# A nanobody against a bacterial response regulatory domain

The nanobody covers a largely helical surface on a response regulatory domain-containing protein from Pseudomonadota. Stretches from near both ends of the target chain meet here, presenting hydrophobic side chains, a serine-bearing loop and several glutamates.

Target sequence: MPIPAFLVEDSAVIRKNLIPTLAELAGVSVIAFAEGQADALEWLRSHDGQWQLVIVDLFLKEGSGLGIIAECKQKRPLAPVVVLTNYATADMRRRCLELGADAFFDKSSQLEEFFSYCEQHFVN

Starting nanobody: QVQLQESGGGLVQAGGSLRLSCAASGSVVSISPITWYRQAPGKQREWVATMSRRGNTGYASSVEGRFTLSRDNAKNTVYLQMNSLKPEDTAVYYCNLLIRGRSYWGQGTQVTVSS

Here is the predicted structure of the unmutated complex.
């Protein structure tokens, strides 16, 4: 059964690439998305129990992915939060992991690792 | 120690086709996720297509319907068939294999699509 996920990504082009590929390669169904922190947190709070995974970019139109990681892990410490970002510095990786992110991937060089991670951890 | 060698790039007119090859130095192609990236001058590298370990494929929306991944396990070679090429497809194309959590990259092959 596909794993229901929420995607926080402000680029329509990136969403068009990711959403069908997550379904095809990893059995992850993106059931909704947001482009900023406030909308993302409102949706996640309103739809508690309907999602099992959050995929978050760090740099957003509004707010920050760091704030999303922090709140998700505060309220749902066992729900996986995976970072997928173009700003994959060692410092940002460390900060995300300290906030409790379950994994961290660079969109420009680690998409294969991201897809493989999702396939291995969430299928079935 | 796995080495990858891309080939098949070149100059082609818009609407044409090329087939890129990525030959691996060991029997790893059948068990590894396979990915192609491309990078145009002055631009960030972008994902093109991935074949998962199980053989399922995903494509960037800009190439879907035009590009096809395949593999030949007996030859330890991955192919990217590129049809209906556009000037926007001009880039250096890189092959990537993910083997036991480590990515291996080829040197890249240039594709140039003239209008």
């Amino acid at each position: 059964m596909p794993i229901p996920a929420f995607l926080v990504e402000d680029s329509a082009v990136i969403r068009k690439n990711l959403i069908p590929t997550l379904a095809e390669l990893a059995g992850v169904s993106v059931i909704a998305f947001a482009e900023g922190q406030a909308d993302a947190l409102e949706w996640l709070r309103s739809h508690d129990g309907q999602w099992q995974l959050v995929i978050v970019d760090l740099f957003l139109k509004e707010g920050s992915g760091l704030g999303i990681i922090a709140e998700c892990k505060q309220k749902r410490p066992l729900a996986p939060v995976v970072v997928l970002t173009n700003y994959a510095t060692a410092d940002m990786r460390r900060r995300c992991l300290e906030l409790g992110a379950d994994a961290f991937f660079d969109k420009s060089s680690q998409l294969e690792e991201f897809f493989s991670y999702c396939e291995q951890h969430f299928v079935n | 120690q796995v080495q990858l060698q891309e080939s098949g790039g070149g100059l082609v007119q818009a609407g044409g086709s090329l087939r890129l090859s990525c030959a691996a130095s060991g029997s790893v192609v059948s068990i590894s996720p396979i990915t192609w990236y491309r990078q145009a001058p002055g631009k960030q590298r972008e994902w093109v297509a991935t074949m998962s370990r199980r053989g399922n494929t995903g494509y960037a929306s800009s190439v879907e319907g035009r590009f096809t991944l395949s593999r030949d396990n007996a030859k330890n070679t991955v192919y990217l068939q590129m049809n209906s090429l556009k000037p926007e497809d001009t880039a250096v194309y890189y092959c990537n294999l993910l083997i036991r959590g480590r990515s291996y990259w080829g040197q890249g092959t240039q594709v140039t699509v003239s209008s």

Residues are numbered sequentially along each chain, not by an antibody convention. Every structure and every effect on binding comes from computational prediction, not measurement. Each variant is made from the incumbent, the best design so far.

## 1. Asn96 to Lys

Asn96, in the binder's CDR3, packs against target Glu112 and hydrogen-bonds to it. Lysine registers as a predicted improvement and is carried forward. It forms salt bridges with target Glu112 and Glu113 and a hydrogen bond to the Ser109 backbone, while binder Thr35, Tyr37 and Gln44 gain contacts. A long, positive side chain probably suits this acidic pair better than a short amide.

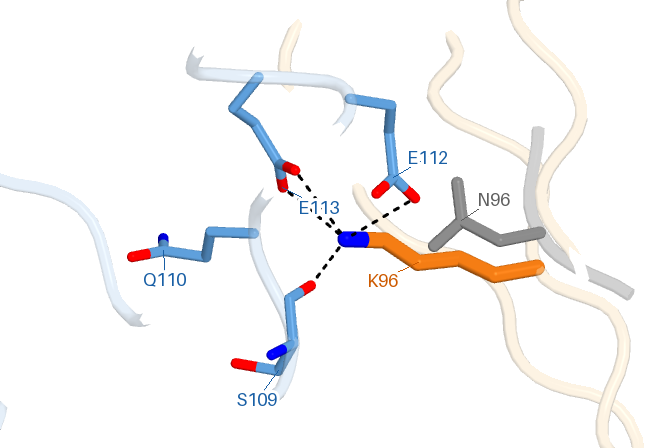
Asn96 to Lys beside Ser109, Gln110, Glu112 and Glu113, with the old side chain gray, the new one orange and target residues blue. Throughout, dashed lines are the polar contacts of just the one model drawn; the text counts only contacts that most of the models share.

## 2. Ser103 to Asp

Ser103 of CDR3 hydrogen-bonds to target Glu113. In prediction, the aspartate mutant looks like a large step backward. No reliable pose emerges, plausibly because the added carboxylate is repelled by the target's glutamates.

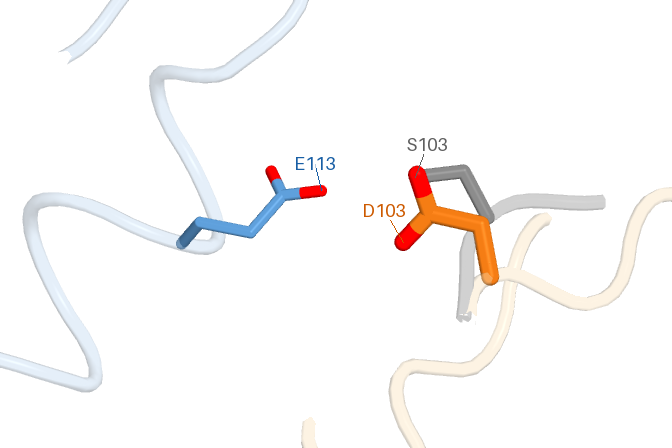
Ser103 to Asp, with target Glu113.

## 3. Ile31 to Glu and Arg102 to Gly

Neither Ile31 in CDR1 nor Arg102 in CDR3 touches the target consistently. Placed in the incumbent, the two mutations shift predicted binding favorably, and both are kept. The new residues make no lasting contact either, and binder Ser103 loses its hydrogen bond to target Glu113. The contacts do not explain the gain, and neither mutation can be credited alone.

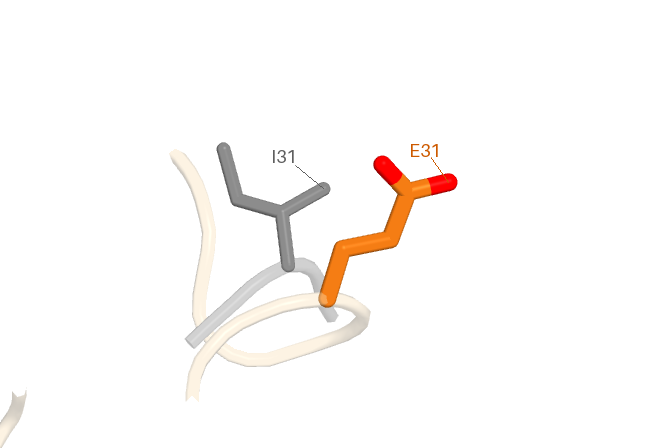
Ile31 to Glu, with no target residue near enough to draw.

## 4. Arg54 to Asn

Arg54 of CDR2 forms a salt bridge with target Glu119. Engineered into the incumbent, asparagine loosens predicted binding. The shorter, neutral side chain only grazes that glutamate, suggesting that the charge pairing is useful.

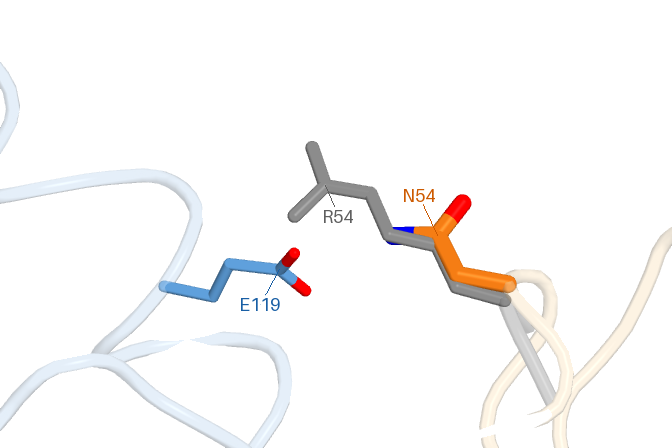
Arg54 to Asn, with target Glu119.

## 5. Lys96 to Asn and Gly102 to Lys

Binder Lys96 bridges target Glu112 and Glu113, while binder Gly102 has no regular partner. The prediction in short: likely much worse binding. Asn96 and binder Ser103 recover their original hydrogen bonds, but position 96 loses its salt bridges. Lys102 finds no steady contact, so a charge elsewhere in the loop appears to be no substitute.

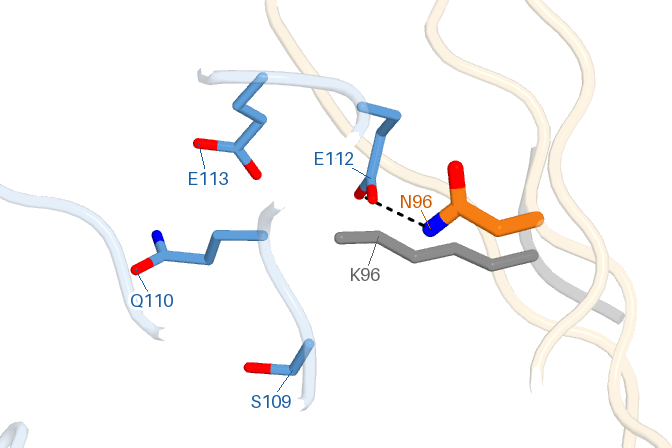
Lys96 to Asn, with target Ser109, Gln110, Glu112 and Glu113.

## 6. Leu98 to Phe

Leu98 of CDR3 rests against target Glu112 and Glu113. The phenylalanine variant is expected to bind about as strongly, and the incumbent stays. The ring lies against target Glu113 alone, to which binder Ser103 regains a hydrogen bond; these changes may offset each other.

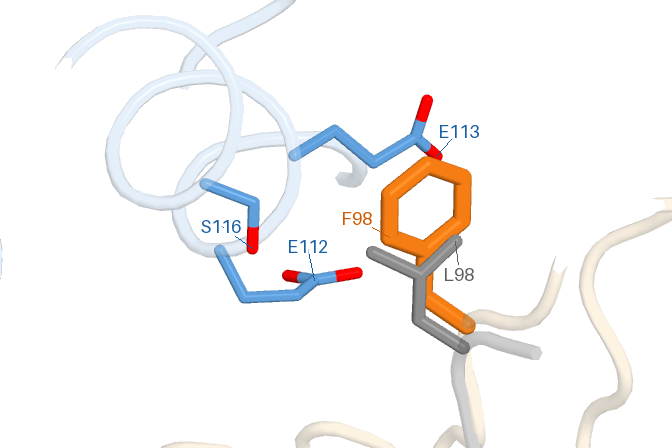
Leu98 to Phe, with target Glu112, Glu113 and Ser116.

## 7. Ser52 to Ile and Asn56 to Gln

In CDR2, Ser52 brushes target Leu25, and Asn56 brushes both Glu24 and Leu25. The pair registers as a large predicted regression, with no dependable pose. Both replacements are bigger and may crowd the target helix, although this variant cannot separate their effects.

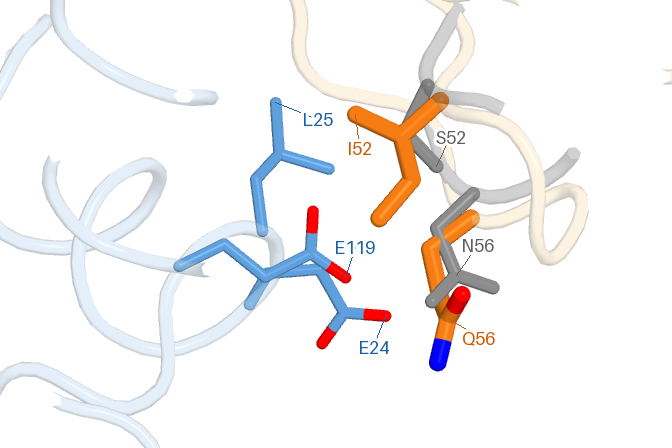
Ser52 to Ile and Asn56 to Gln, with target Glu24, Leu25 and Glu119.

## 8. Lys96 to Arg and Leu98 to Asn

Binder Lys96 and Leu98 both engage target Glu112 and Glu113, through salt bridges and packing respectively. As modelled, the double mutant looks like a major setback and cannot be placed with confidence. Arginine retains the charge, so its broader shape, the loss of leucine packing, or both may be responsible.

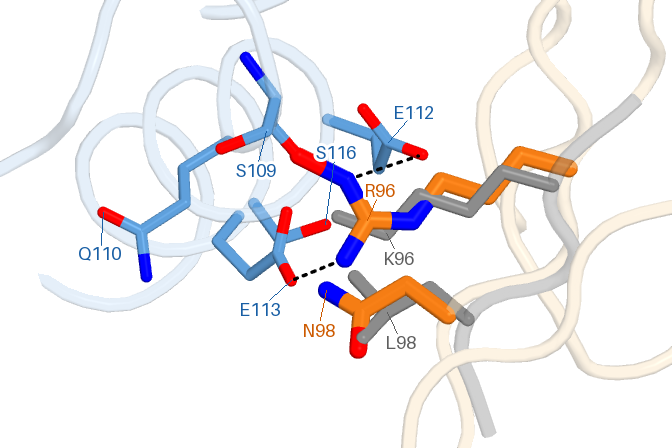
Lys96 to Arg and Leu98 to Asn, with target Ser109, Glu112, Glu113 and Ser116.

## 9. Lys96 to Asn

Binder Lys96 holds the target's Ser109 backbone as well as the glutamate pair. Placed alone in the incumbent, asparagine shifts predicted binding very unfavorably, leaving no trustworthy pose. Losing the lysine is therefore enough for a decline like that of variant 5, probably because its salt bridges anchor the interface.

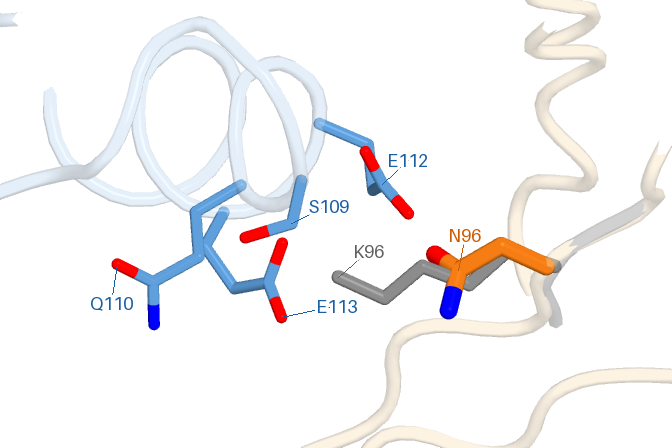
Lys96 to Asn laid onto the earlier design's pose, with target Ser109, Gln110, Glu112 and Glu113.

## 10. Gly58 to Leu

Gly58 of CDR2 makes marginal contact with target Thr21 and Leu25. Built into the incumbent, leucine greatly loosens predicted binding. No convincing complex results, suggesting too little room for a large side chain against this helix.

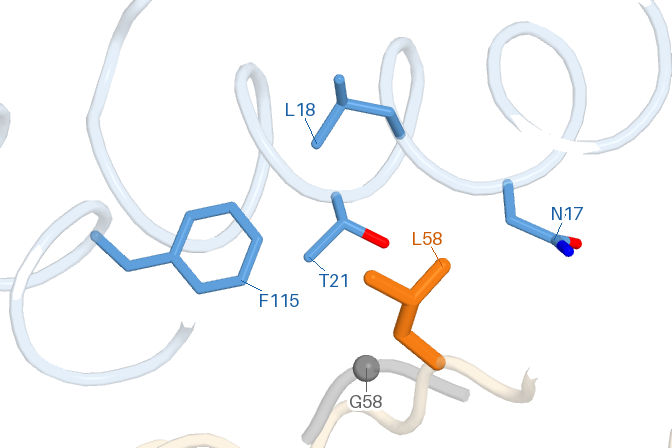
Gly58 to Leu, with target Asn17, Leu18, Thr21 and Phe115.

## 11. Arg54 to Glu

This mutation reverses the charge of binder Arg54, which pairs with target Glu119. The forecast in brief: likely much weaker binding. The pose becomes uncertain, and repulsion between carboxylates would explain why glutamate fares worse than neutral asparagine.

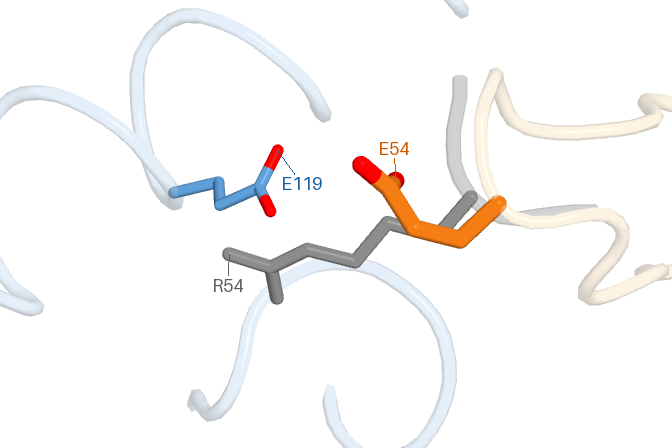
Arg54 to Glu laid onto the earlier design's pose, with target Glu119.

## 12. Gly58 to Ala

Binder Gly58 only just reaches target Thr21 and Leu25. The alanine variant is predicted to bind about as strongly, so glycine remains. The methyl group settles against both residues, apparently small enough to fit but bringing no clear benefit.

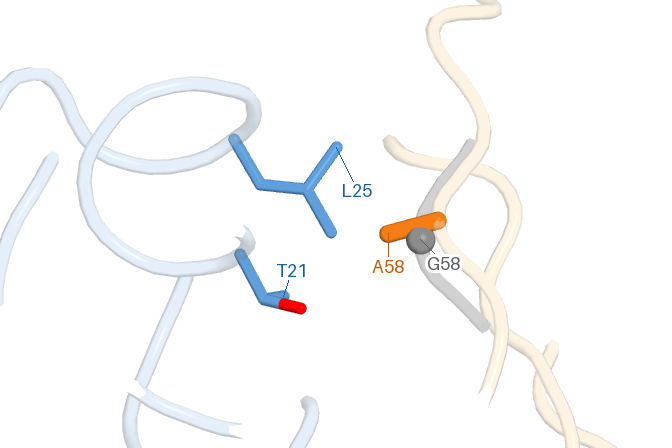
Gly58 to Ala, with target Thr21 and Leu25.

## 13. Lys96 to Asn and Gly101 to Leu

In CDR3, Lys96 engages target Ser109, Glu112 and Glu113, whereas Gly101 makes no persistent contact. The computed result is a large regression from the incumbent, without a reliable pose. Removing the lysine probably suffices to explain it, and Leu101 offers no rescue.

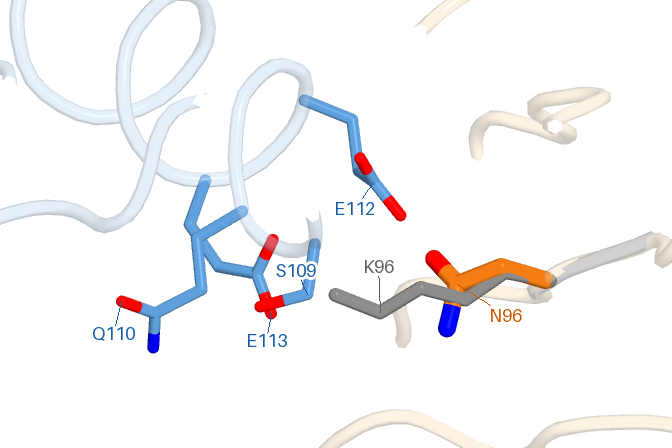
Lys96 to Asn laid onto the earlier design's pose, with target Ser109, Gln110, Glu112 and Glu113.

## 14. Ser52 to Ile

Binder Ser52 lightly touches target Leu25. The isoleucine mutant looks like a long step backward in the model. Ile52 nevertheless packs against target Leu25 and Glu119, and binder Asn56 gains a hydrogen bond to the target's Glu24 backbone. Binder Gln44 loses contact with target Asn86, hinting that the added bulk disturbs how the nanobody sits.

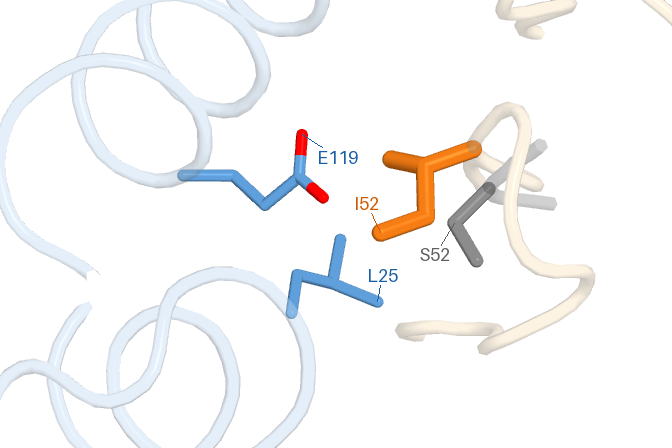
Ser52 to Ile, with target Leu25 and Glu119.

## 15. Asn56 to His and Leu98 to Arg

Binder Asn56 skims target Glu24 and Leu25, while binder Leu98 leans on target Glu112 and Glu113. Together, the mutations shift predicted binding sharply for the worse. His56 remains peripheral. Arg98 gains a salt bridge to Glu113 but leaves Glu112, and binder Arg53 loses its bridge to target Glu119. A new charge pair evidently guarantees nothing, though neither mutation is isolated here.

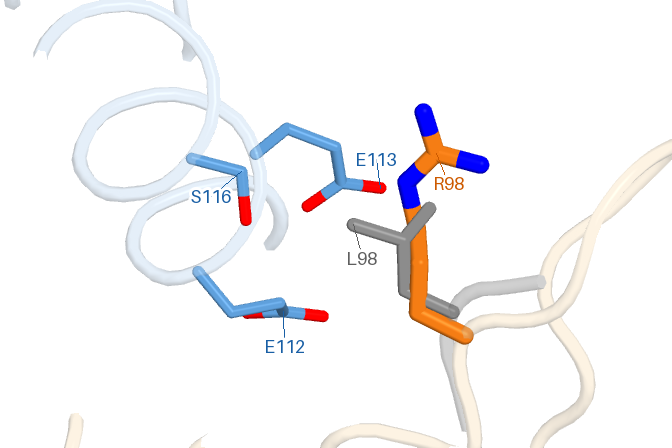
Leu98 to Arg, with target Glu112, Glu113 and Ser116.

## 16. Thr35 to Ile and Arg53 to Lys

Thr35 of CDR1 sits against target Glu112, and Arg53 of CDR2 pairs with target Glu119. Introduced into the incumbent, the mutations severely loosen modelled binding and leave the pose unresolved. Exchanging a hydroxyl for nonpolar bulk beside a carboxylate could be costly, as could shortening the basic side chain.

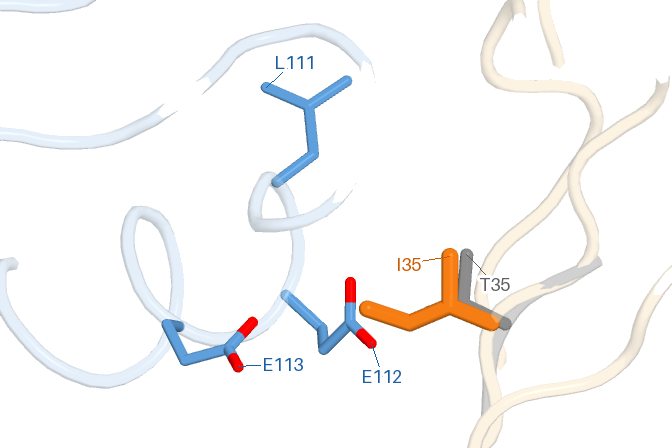
Thr35 to Ile laid onto the earlier design's pose, with target Leu111, Glu112 and Glu113.

## 17. Gly58 to Val

Binder Gly58 has only glancing contact with target Thr21 and Leu25. The short prediction for valine: likely far worse binding. It presses against target Thr21, Glu24 and Leu25, while framework Trp47 loses its contact with Thr21. Given the leucine and alanine results, space here seems to run out beyond a methyl group.

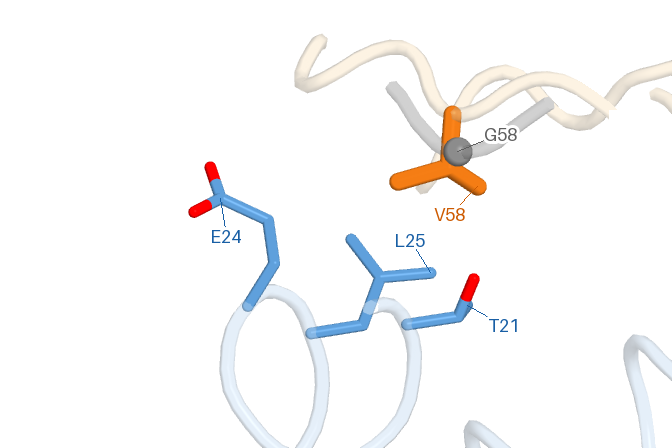
Gly58 to Val, with target Thr21, Glu24 and Leu25.

## 18. Pro33 to Leu

Pro33 of CDR1 scarcely reaches target Glu112 and Ser116. The leucine variant is predicted to bind more strongly and becomes the incumbent. Leu33 packs against both residues, probably filling space that proline leaves open. The gain comes despite the loss of the salt bridge between binder Arg53 and target Glu119.

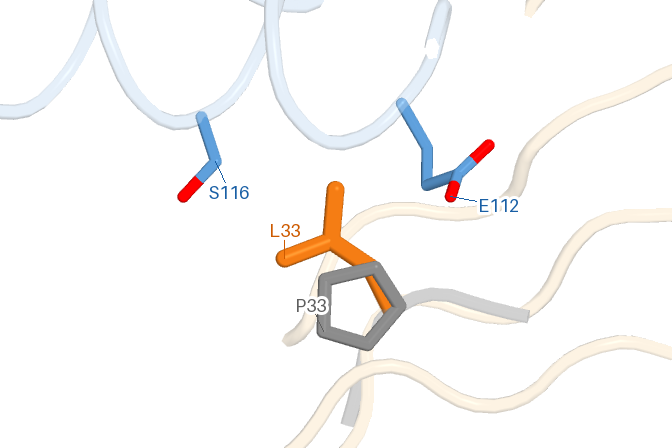
Pro33 to Leu, with target Glu112 and Ser116.

## 19. Asn56 to Arg

In the new incumbent, binder Asn56 lies against target Glu24. Arginine registers as essentially no change in predicted binding and is not kept. It adds a salt bridge to Glu24, and binder Thr35 gains a hydrogen bond to target Glu112. The cost of desolvating and ordering the arginine may cancel these gains.

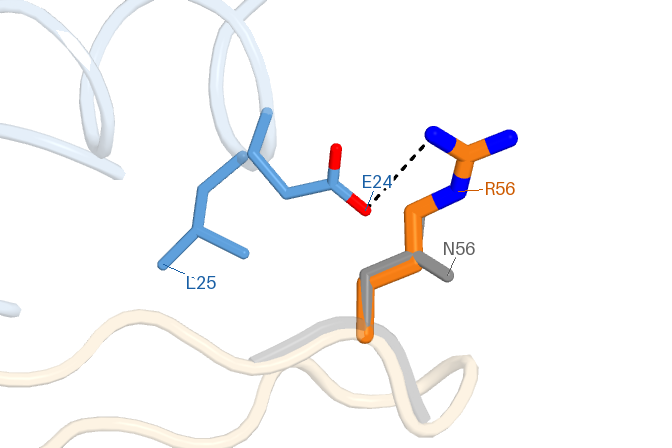
Asn56 to Arg, with target Glu24 and Leu25.

## What the target wants from a binder

The best design is variant 18, which combines Ile31 to Glu, Pro33 to Leu, Asn96 to Lys and Arg102 to Gly. Its interface is confidently modelled, and its predicted binding is far better than that of the starting nanobody.

Final nanobody: QVQLQESGGGLVQAGGSLRLSCAASGSVVSESLITWYRQAPGKQREWVATMSRRGNTGYASSVEGRFTLSRDNAKNTVYLQMNSLKPEDTAVYYCKLLIRGGSYWGQGTQVTVSS

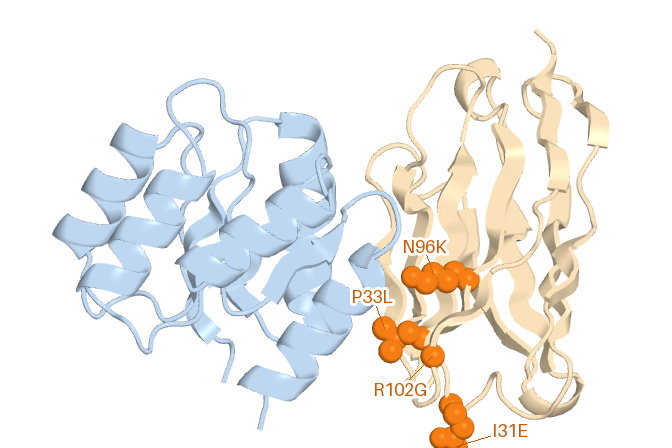
The final complex, with the target pale blue, the binder pale orange and side chains that differ from the start as orange spheres.

The predictions favor a binder organized around target Glu112 and Glu113. Lysine at binder position 96 supplies the countercharge, with Leu33, Thr35 and Leu98 packing nearby; phenylalanine is also tolerated at 98. The framework, unchanged throughout, carries much of the remaining interface. Its Tyr37 hydrogen-bonds to the target backbone from Ser109 to Leu111, its Trp47 covers target Asn17, Thr21, Leu111 and Phe115, and its Ser61 hydrogen-bonds to target Asn17.

In CDR2, the predictions favor small residues facing target Leu25: serine at 52 and glycine or alanine at 58. They also prefer arginine at 54, although its bridge to target Glu119 is not among the final model's main contacts. They disfavor removing Lys96, placing acids at 54 or 103, and adding branched bulk at 52 or 58, even where that bulk creates new contacts.